# Mutating a minibinder against a single-stranded DNA-binding protein

The target is a single-stranded DNA-binding protein from Actinomycetota.

Target sequence: MAGEVSVTIVGNLADDPELRYTQGGVAVVSVRVGSTPRTLNRSTNEWVDGETVWVRCTAWREAAENVAQSLTKGTRVVVTGRLKAPSAYQSAQGEARASLELEIDEIGPSLRYATASITRRSREGGPAQVESPWGEAKASASTADAWANPATQAVDEAPF

Starting binder sequence: SPKEEEAALFAAYNRAYDEAWDRYERAVREHGKSKEASDRLFEELMRENDRLWQEFHDRIEARRRQ

Here is the predicted structure of the unmutated complex.
């Protein structure tokens, strides 16, 4: 039996999450994360960006909806999850390759270079929420976050 | 530049991913009335998504070798 490997990846969303639904109404989101390590180049004694590691991360149900409402292209995130097995395949030239794919256990915005406002998700889960996640979610989050998060209130009420 | 080429490959992957989901949704409307049929169509979608993701990585590696 192949064991699952738990990992933590820090990177940036390469594109906006796109929320999709199965026939049975189960929400699913694919989050594509680019993680670019920095390494010391011993030849130049300088820190340089290495090659980007592209990871496809999947979330389901309410987490998928929360991700789609919360994160956008470029957001730096921390993702913890389980590597899907098997991940190995052969290229068209017959060379062994591996792709990285993760089932999300937890995901959140990185606070290393940014702040965040948190809105607690209601348990209502009504279908009326589906038609407005794009426009109304932004407007609602801005208004709702103003009363629940002092940093958001400061942005709304005082110049910076 | 190499970063711009990788971004273009990623964008192509995203378009193919969206098209595969669109095909699944249409197929389900036409042929997926039973749970068994819809589950098969979803499994086919998942396999196609895996193939697209693997192809994307293969193209990235091919570019990096140049």
């Amino acid at each position: 039996m192949a064991g699952e490997v738990s990992v933590t990846i820090v990177g940036n969303l390469a594109d906006d999450p796109e929320l999709r639904y199965t026939q049975g109404g189960v929400a699913v989101v694919s989050v594509r994360v680019g993680s670019t390590p920095r390494t010391l180049n011993r030849s130049t004694n300088e820190w340089v960006d290495g090659e980007t590691v592209w990871v496809r991360c999947t979330a389901w149900r309410e987490a998928a909806e929360n991700v789609a409402q919360s994160l956008t292209k470029g957001t730096r995130v921390v993702v913890t999850g389980r590597l899907k097995a098997p991940s190995a395949y052969q290229s068209a030239q017959g060379e062994a390759r591996a792709s990285l794919e993760l089932e999300i256990d937890e995901i959140g915005p990185s606070l290393r270079y940014a702040t965040a406002s948190i809105t607690r998700r209601s348990r209502e889960g009504g279908p009326a929420q589906v038609e407005s996640p794009w426009g109304e979610a932004k407007a609602s989050a801005s208004t709702a976050d103003a009363w629940a998060n002092p940093a958001t209130q400061a942005v709304d009420e005082a110049p910076f | 530049s190499p970063k711009e080429e990788e971004a273009a490959l990623f964008a192509a992957y995203n378009r193919a991913y969206d098209e595969a989901w669109d095909r699944y949704e249409r197929a389900v409307r036409e042929h997926g009335k039973s749970k068994e049929a819809s589950d098969r169509l979803f499994e086919e979608l998942m396999r196609e998504n895996d193939r697209l993701w693997q192809e994307f990585h293969d193209r990235i590696e091919a570019r990096r070798r140049q």

All structures and changes in binding described here are predictions, not measurements.

Mutant 1. The binder with R to W at position 64 is predicted to fall far short of the starting design. On helix 2, R64 forms a salt bridge with target E51 and a hydrogen bond to the backbone of target T52. Tryptophan cannot supply that charge, which may be why the mutant has no reliable bound position.

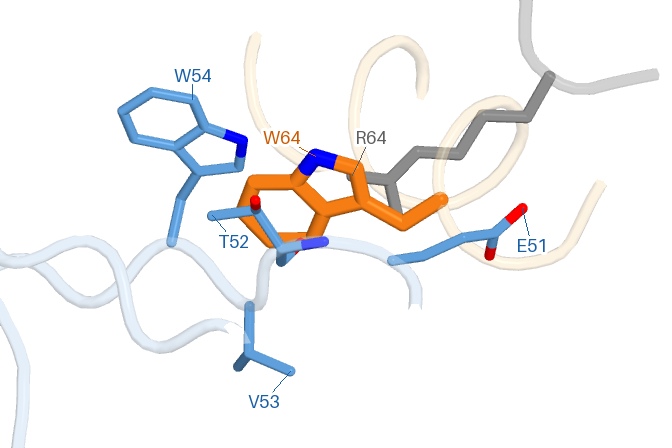
R to W at position 64, overlaid on the earlier pose, with the old side chain gray, the new one orange and target E51, T52, V53 and W54 blue. The close-ups each come from a single predicted structure, whose polar contacts are dashed; the discussion ignores those that don't recur across predictions.

Mutant 2. Checked in silico, Y to Q at position 17 with D to Q at position 50 looks like a large downgrade. Binder Y17, on helix 1, rests against target S30, while D50, on helix 2, pairs with target R56. The mutant cannot be placed with confidence. Losing the salt bridge is a plausible cause, but either mutation could be responsible.

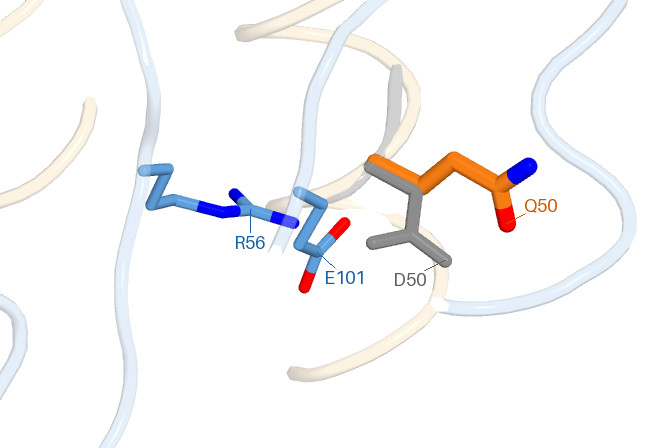
D to Q at position 50, overlaid on the earlier pose, beside target R56 and E101.

Mutant 3. The variant with D to N at position 58 and R to N at position 64 is expected to bind much more weakly than the starting design. Neutral amides replace the helix 2 charges that paired with target R97 and E51, respectively, and no convincing complex emerges. Losing R64 may again matter, though its share is unknown.

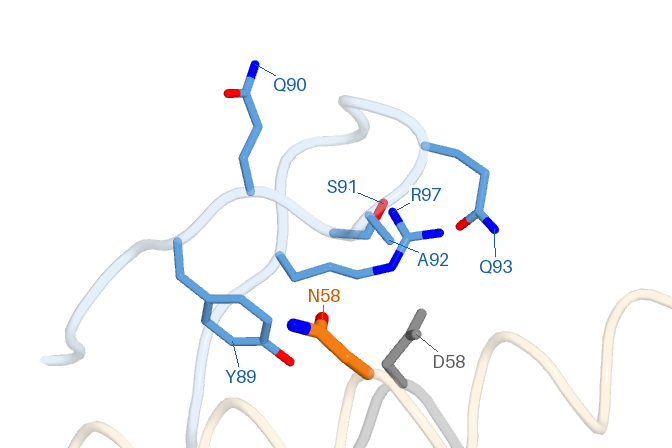
D to N at position 58, with target Y89, S91 and R97.

Mutant 4. With V to A at position 28, the binder is predicted to outbind the starting design, and it becomes the working design. Both side chains touch target Q23 from helix 1, and binder Y24 now also meets target T22. The smaller residue may let this end of the helix settle closer.

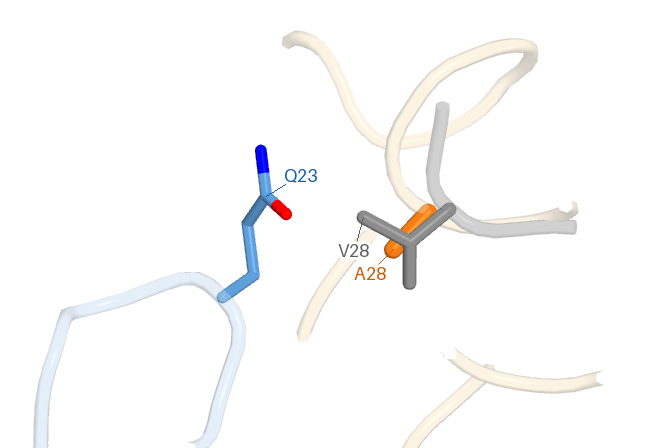
V to A at position 28, next to target Q23.

Mutant 5. In the model, Q to H at position 54 looks like a wash, so Q54 stays. Histidine still leans on target Y89, but the hydrogen bond from the binder backbone to that residue goes. Binder W53 also loses its hydrogen bond to the target L100 backbone, and binder H57 leaves target S99. These contacts appear dispensable.

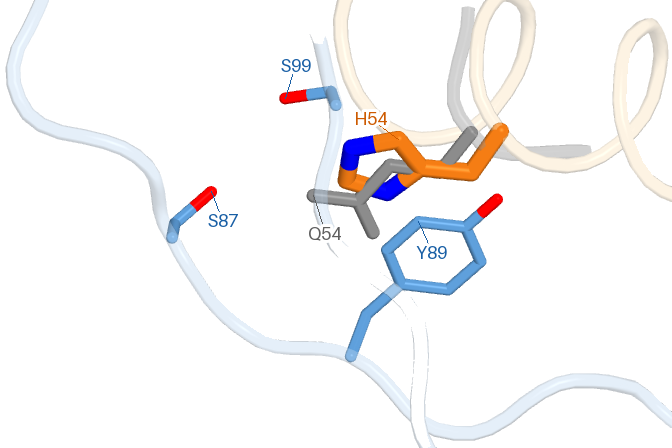
Q to H at position 54, with target S87, Y89 and S99.

Mutant 6. Changing W to E at position 21 and Y to L at position 24 is expected to weaken binding greatly. Binder W21 lies against target R20 and V28, while binder Y24 touches target T22 and hydrogen-bonds to the Q23 backbone. Without these helix 1 aromatics there is no dependable pose, suggesting that at least one helps seat the helix.

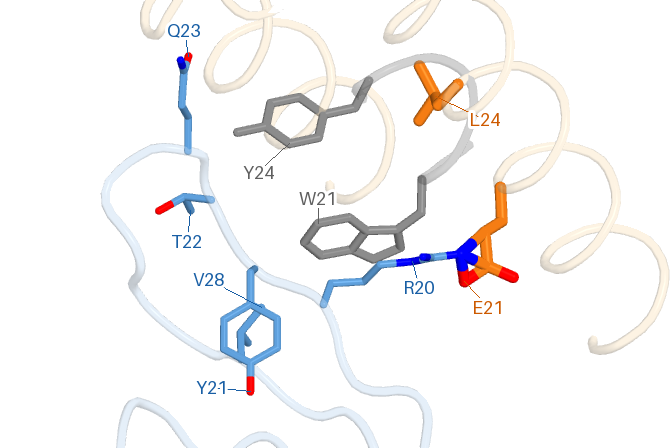
W to E at position 21 and Y to L at position 24, with target R20, T22, Q23 and V28.

Mutant 7. The binder with Y to T at position 17 and W to F at position 53 is predicted to underperform the working design. T17 gives up tyrosine's contacts with target E18 and S30 and only grazes R32. F53 keeps target V55, R56 and E101 and gains S99, but loses R32, W54 and the L100 backbone hydrogen bond. Binder H57 also leaves target W54. The smaller side chains probably cover the strands less well.

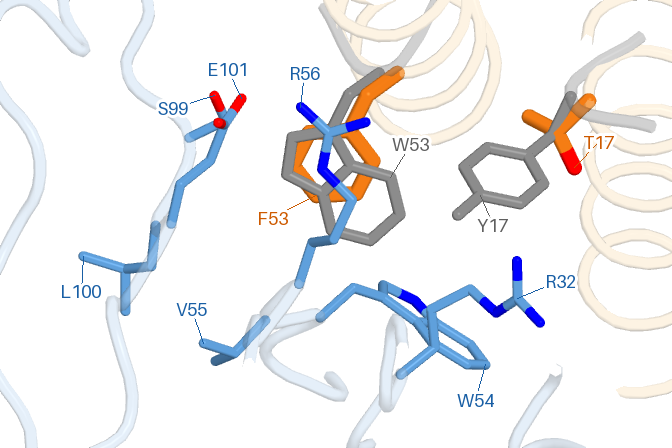
W to F at position 53 and Y to T at position 17, with target R32, W54, R56 and L100.

Mutant 8. By computation, N to L at position 14 looks like an upgrade, and it is carried forward. Asparagine hydrogen-bonds from helix 1 to target D15 and R32, whereas leucine simply nestles against both. Exposed hydrogen bonds compete with water, so nonpolar contact may be worth more here, even though binder Y17, W53 and H57 lose some contact elsewhere.

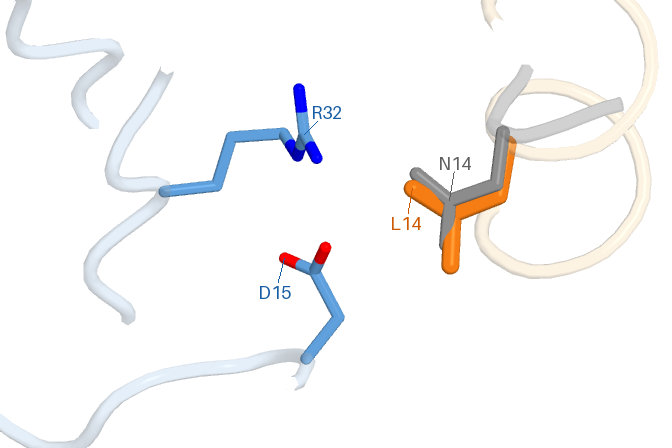
N to L at position 14, beside target D15 and R32.

Mutant 9. The variant with A to W at position 7 and H to I at position 57 is expected to bind more strongly than the working design, and both mutations stay. A7 has no lasting contact, but W7 reaches target A14 and W54. On helix 2, H57 rested on target W54, whereas I57 only brushes it and Y89. The added aromatic surface is an attractive explanation, but neither mutation is tested alone.

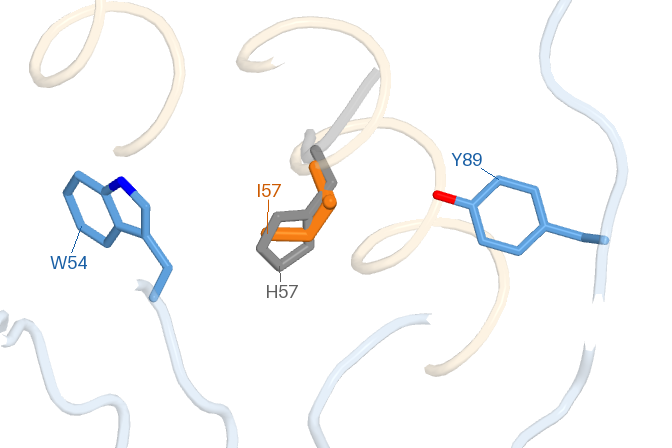
H to I at position 57, with target W54 and Y89.

Mutant 10. The binder with N to L at position 49 is predicted to match the working design and is not kept. This helix 2 residue hydrogen-bonds to target R56 through its backbone, which leucine does too, so the side chain seems to matter little.

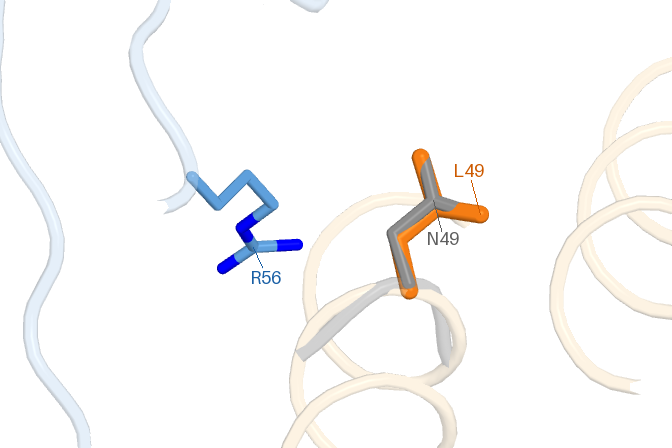
N to L at position 49, beside target R56.

Mutant 11. Modelled together, Y to D at position 17 and N to L at position 49 look like an improvement, and both join the working design. D17 trades tyrosine's contact with target S30 for a salt bridge to R32, while L49 barely reaches target R56. Among other shifts, binder Y13 gains a hydrogen bond to target R32, and binder D22 loses its salt bridge to target R20. Since L49 alone was neutral, the new charge pair probably supplies the gain.

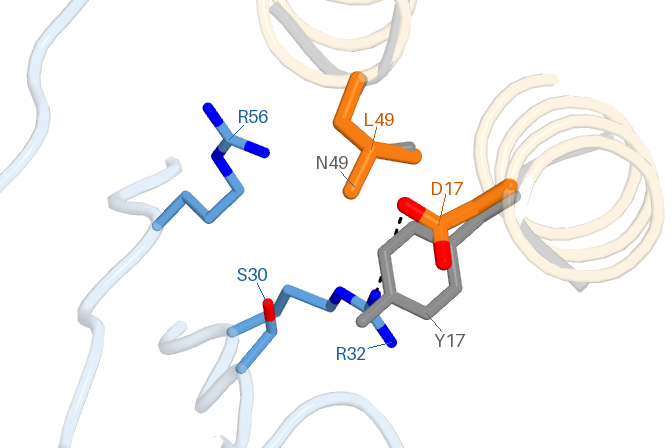
Y to D at position 17 and N to L at position 49, with target S30, R32 and R56.

Mutant 12. With R to N at position 65, binding is expected to be on par with the working design, which keeps R65. This arginine paired with target E95 in the starting complex, but now neither it nor asparagine holds a persistent contact.

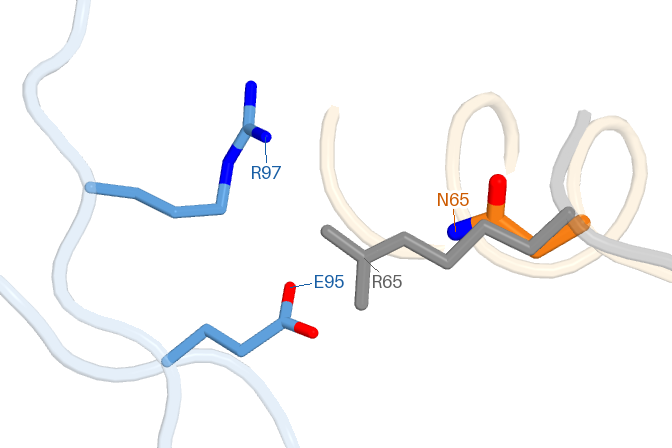
R to N at position 65, with target E95 and R97.

Mutant 13. The binder with F to N at position 10 is predicted to do far worse than the working design. From helix 1, the ring spans target A14, D15, R32 and W54. Asparagine reaches only R32, albeit with a hydrogen bond. That arginine also loses its hydrogen bond to binder Y13, its contact with L14 and its salt bridge to D17, suggesting that F10 organizes the whole patch.

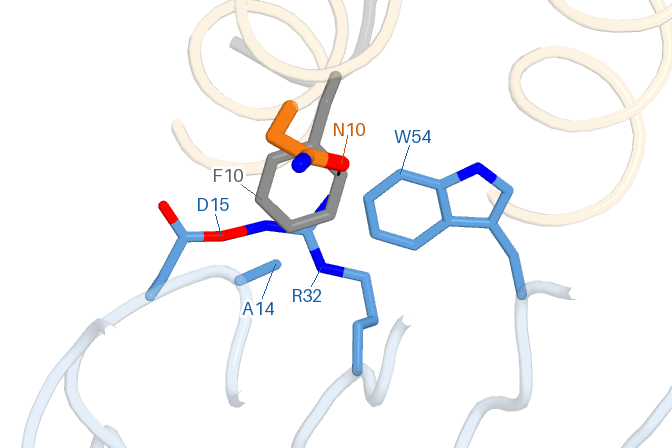
F to N at position 10, among target A14, D15, R32 and W54.

Mutant 14. In silico, L to K at position 14 with D to K at position 17 looks like a severe downgrade. K14 keeps target D15 but loses R32. K17 finds a salt bridge with target E18, yet puts a positive charge beside R32, where aspartate was complementary. Binder D18 also loses target R20, and binder W21 leaves target V28. Repulsion and disturbed packing probably outweigh the new pairing.

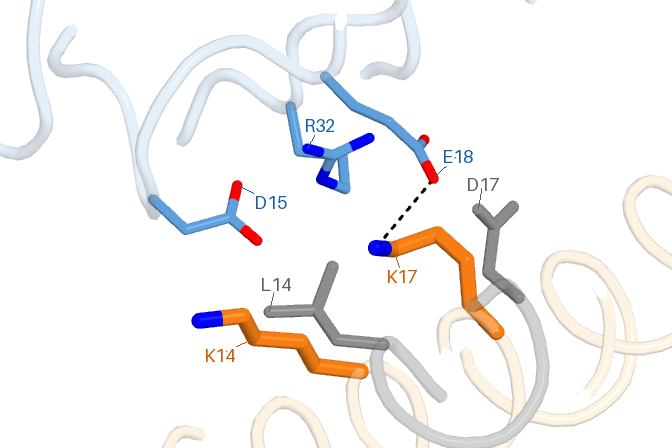
D to K at position 17 and L to K at position 14, with target D15, E18 and R32.

Mutant 15. The variant with D to N at position 17 and F to Y at position 56 is expected to show much weaker binding. N17 lacks the charge that paired with target R32, and Y56 adds a hydroxyl to a ring that sat against target W54. With no trustworthy pose, the contacts cannot tell us which matters more.

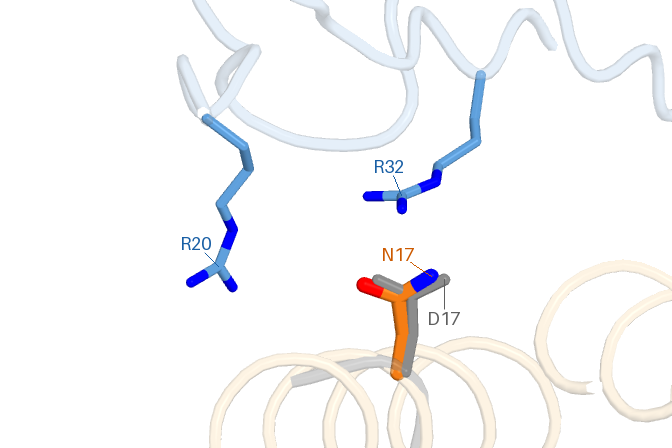
D to N at position 17, overlaid on the earlier pose, with target R20 and R32.

Mutant 16. The binder with K to R at position 3 is predicted to equal the working design, so K3 stays. Near the start of helix 1, a hydrogen bond to the target G50 backbone gives way to a salt bridge with target D49. Either cation apparently finds a comparable partner here.

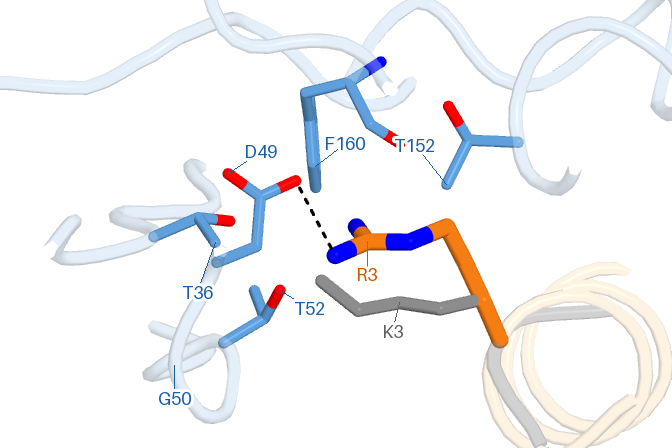
K to R at position 3, with the old binder overlaid on the new pose, near target T36, D49, G50 and T52.

Mutant 17. In the calculation, E to D at position 61 looks like an even trade and is not adopted. Glutamate lies against target R97 from helix 2, and the shorter aspartate makes no stable contact, so this interaction seems to contribute little.

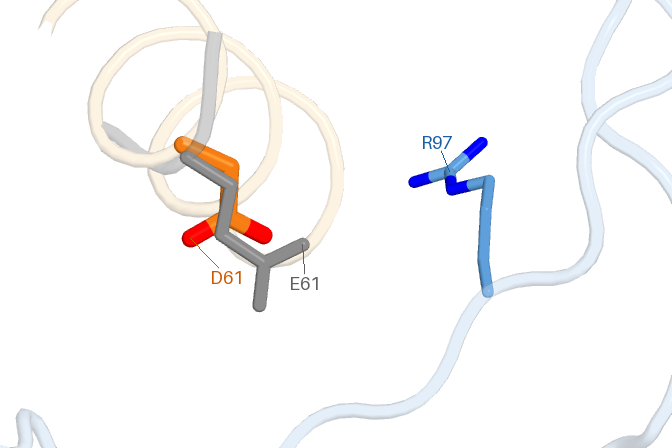
E to D at position 61, near target R97.

The best design overall is mutant 11, which carries W7, L14, D17, A28, L49 and I57. It is predicted to bind far better than the starting design, with a confidently modelled interface.

Final binder sequence: SPKEEEWALFAAYLRADDEAWDRYERAAREHGKSKEASDRLFEELMRELDRLWQEFIDRIEARRRQ

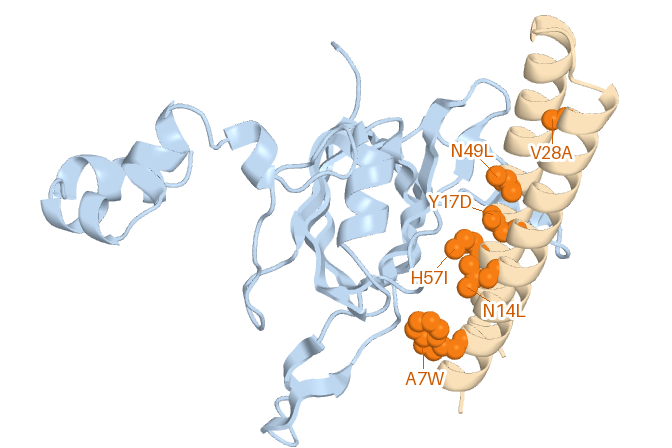
The final complex, with the target pale blue, the binder pale orange and side chains that differ from the start as orange spheres.

The predictions favor a binder that surrounds target R32 with nonpolar surface and a complementary charge: F10 and L14 for packing, Y13 for a hydrogen bond and D17 for a salt bridge. Next to this patch, binder aromatics W7, F10, W53 and F56 gather around target W54, though only F10 is tested alone. Further along, the favored arrangement keeps binder W21 and Y24 against the target stretch from R20 to Q23, with a small residue at position 28. Binder acids D18 and E25 face target R20, D50 faces target R56, and an arginine at position 64 meets target E51.

Binder positions 3, 49, 54, 61 and 65 tolerate the substitutions tried. The predictions argue against a small polar residue at position 10 and tryptophan at 64. On the less direct evidence of paired mutations, they also discourage lysines beside target R32, neutralizing binder D17 or D50, and shrinking the binder aromatics at 21, 24 and 53.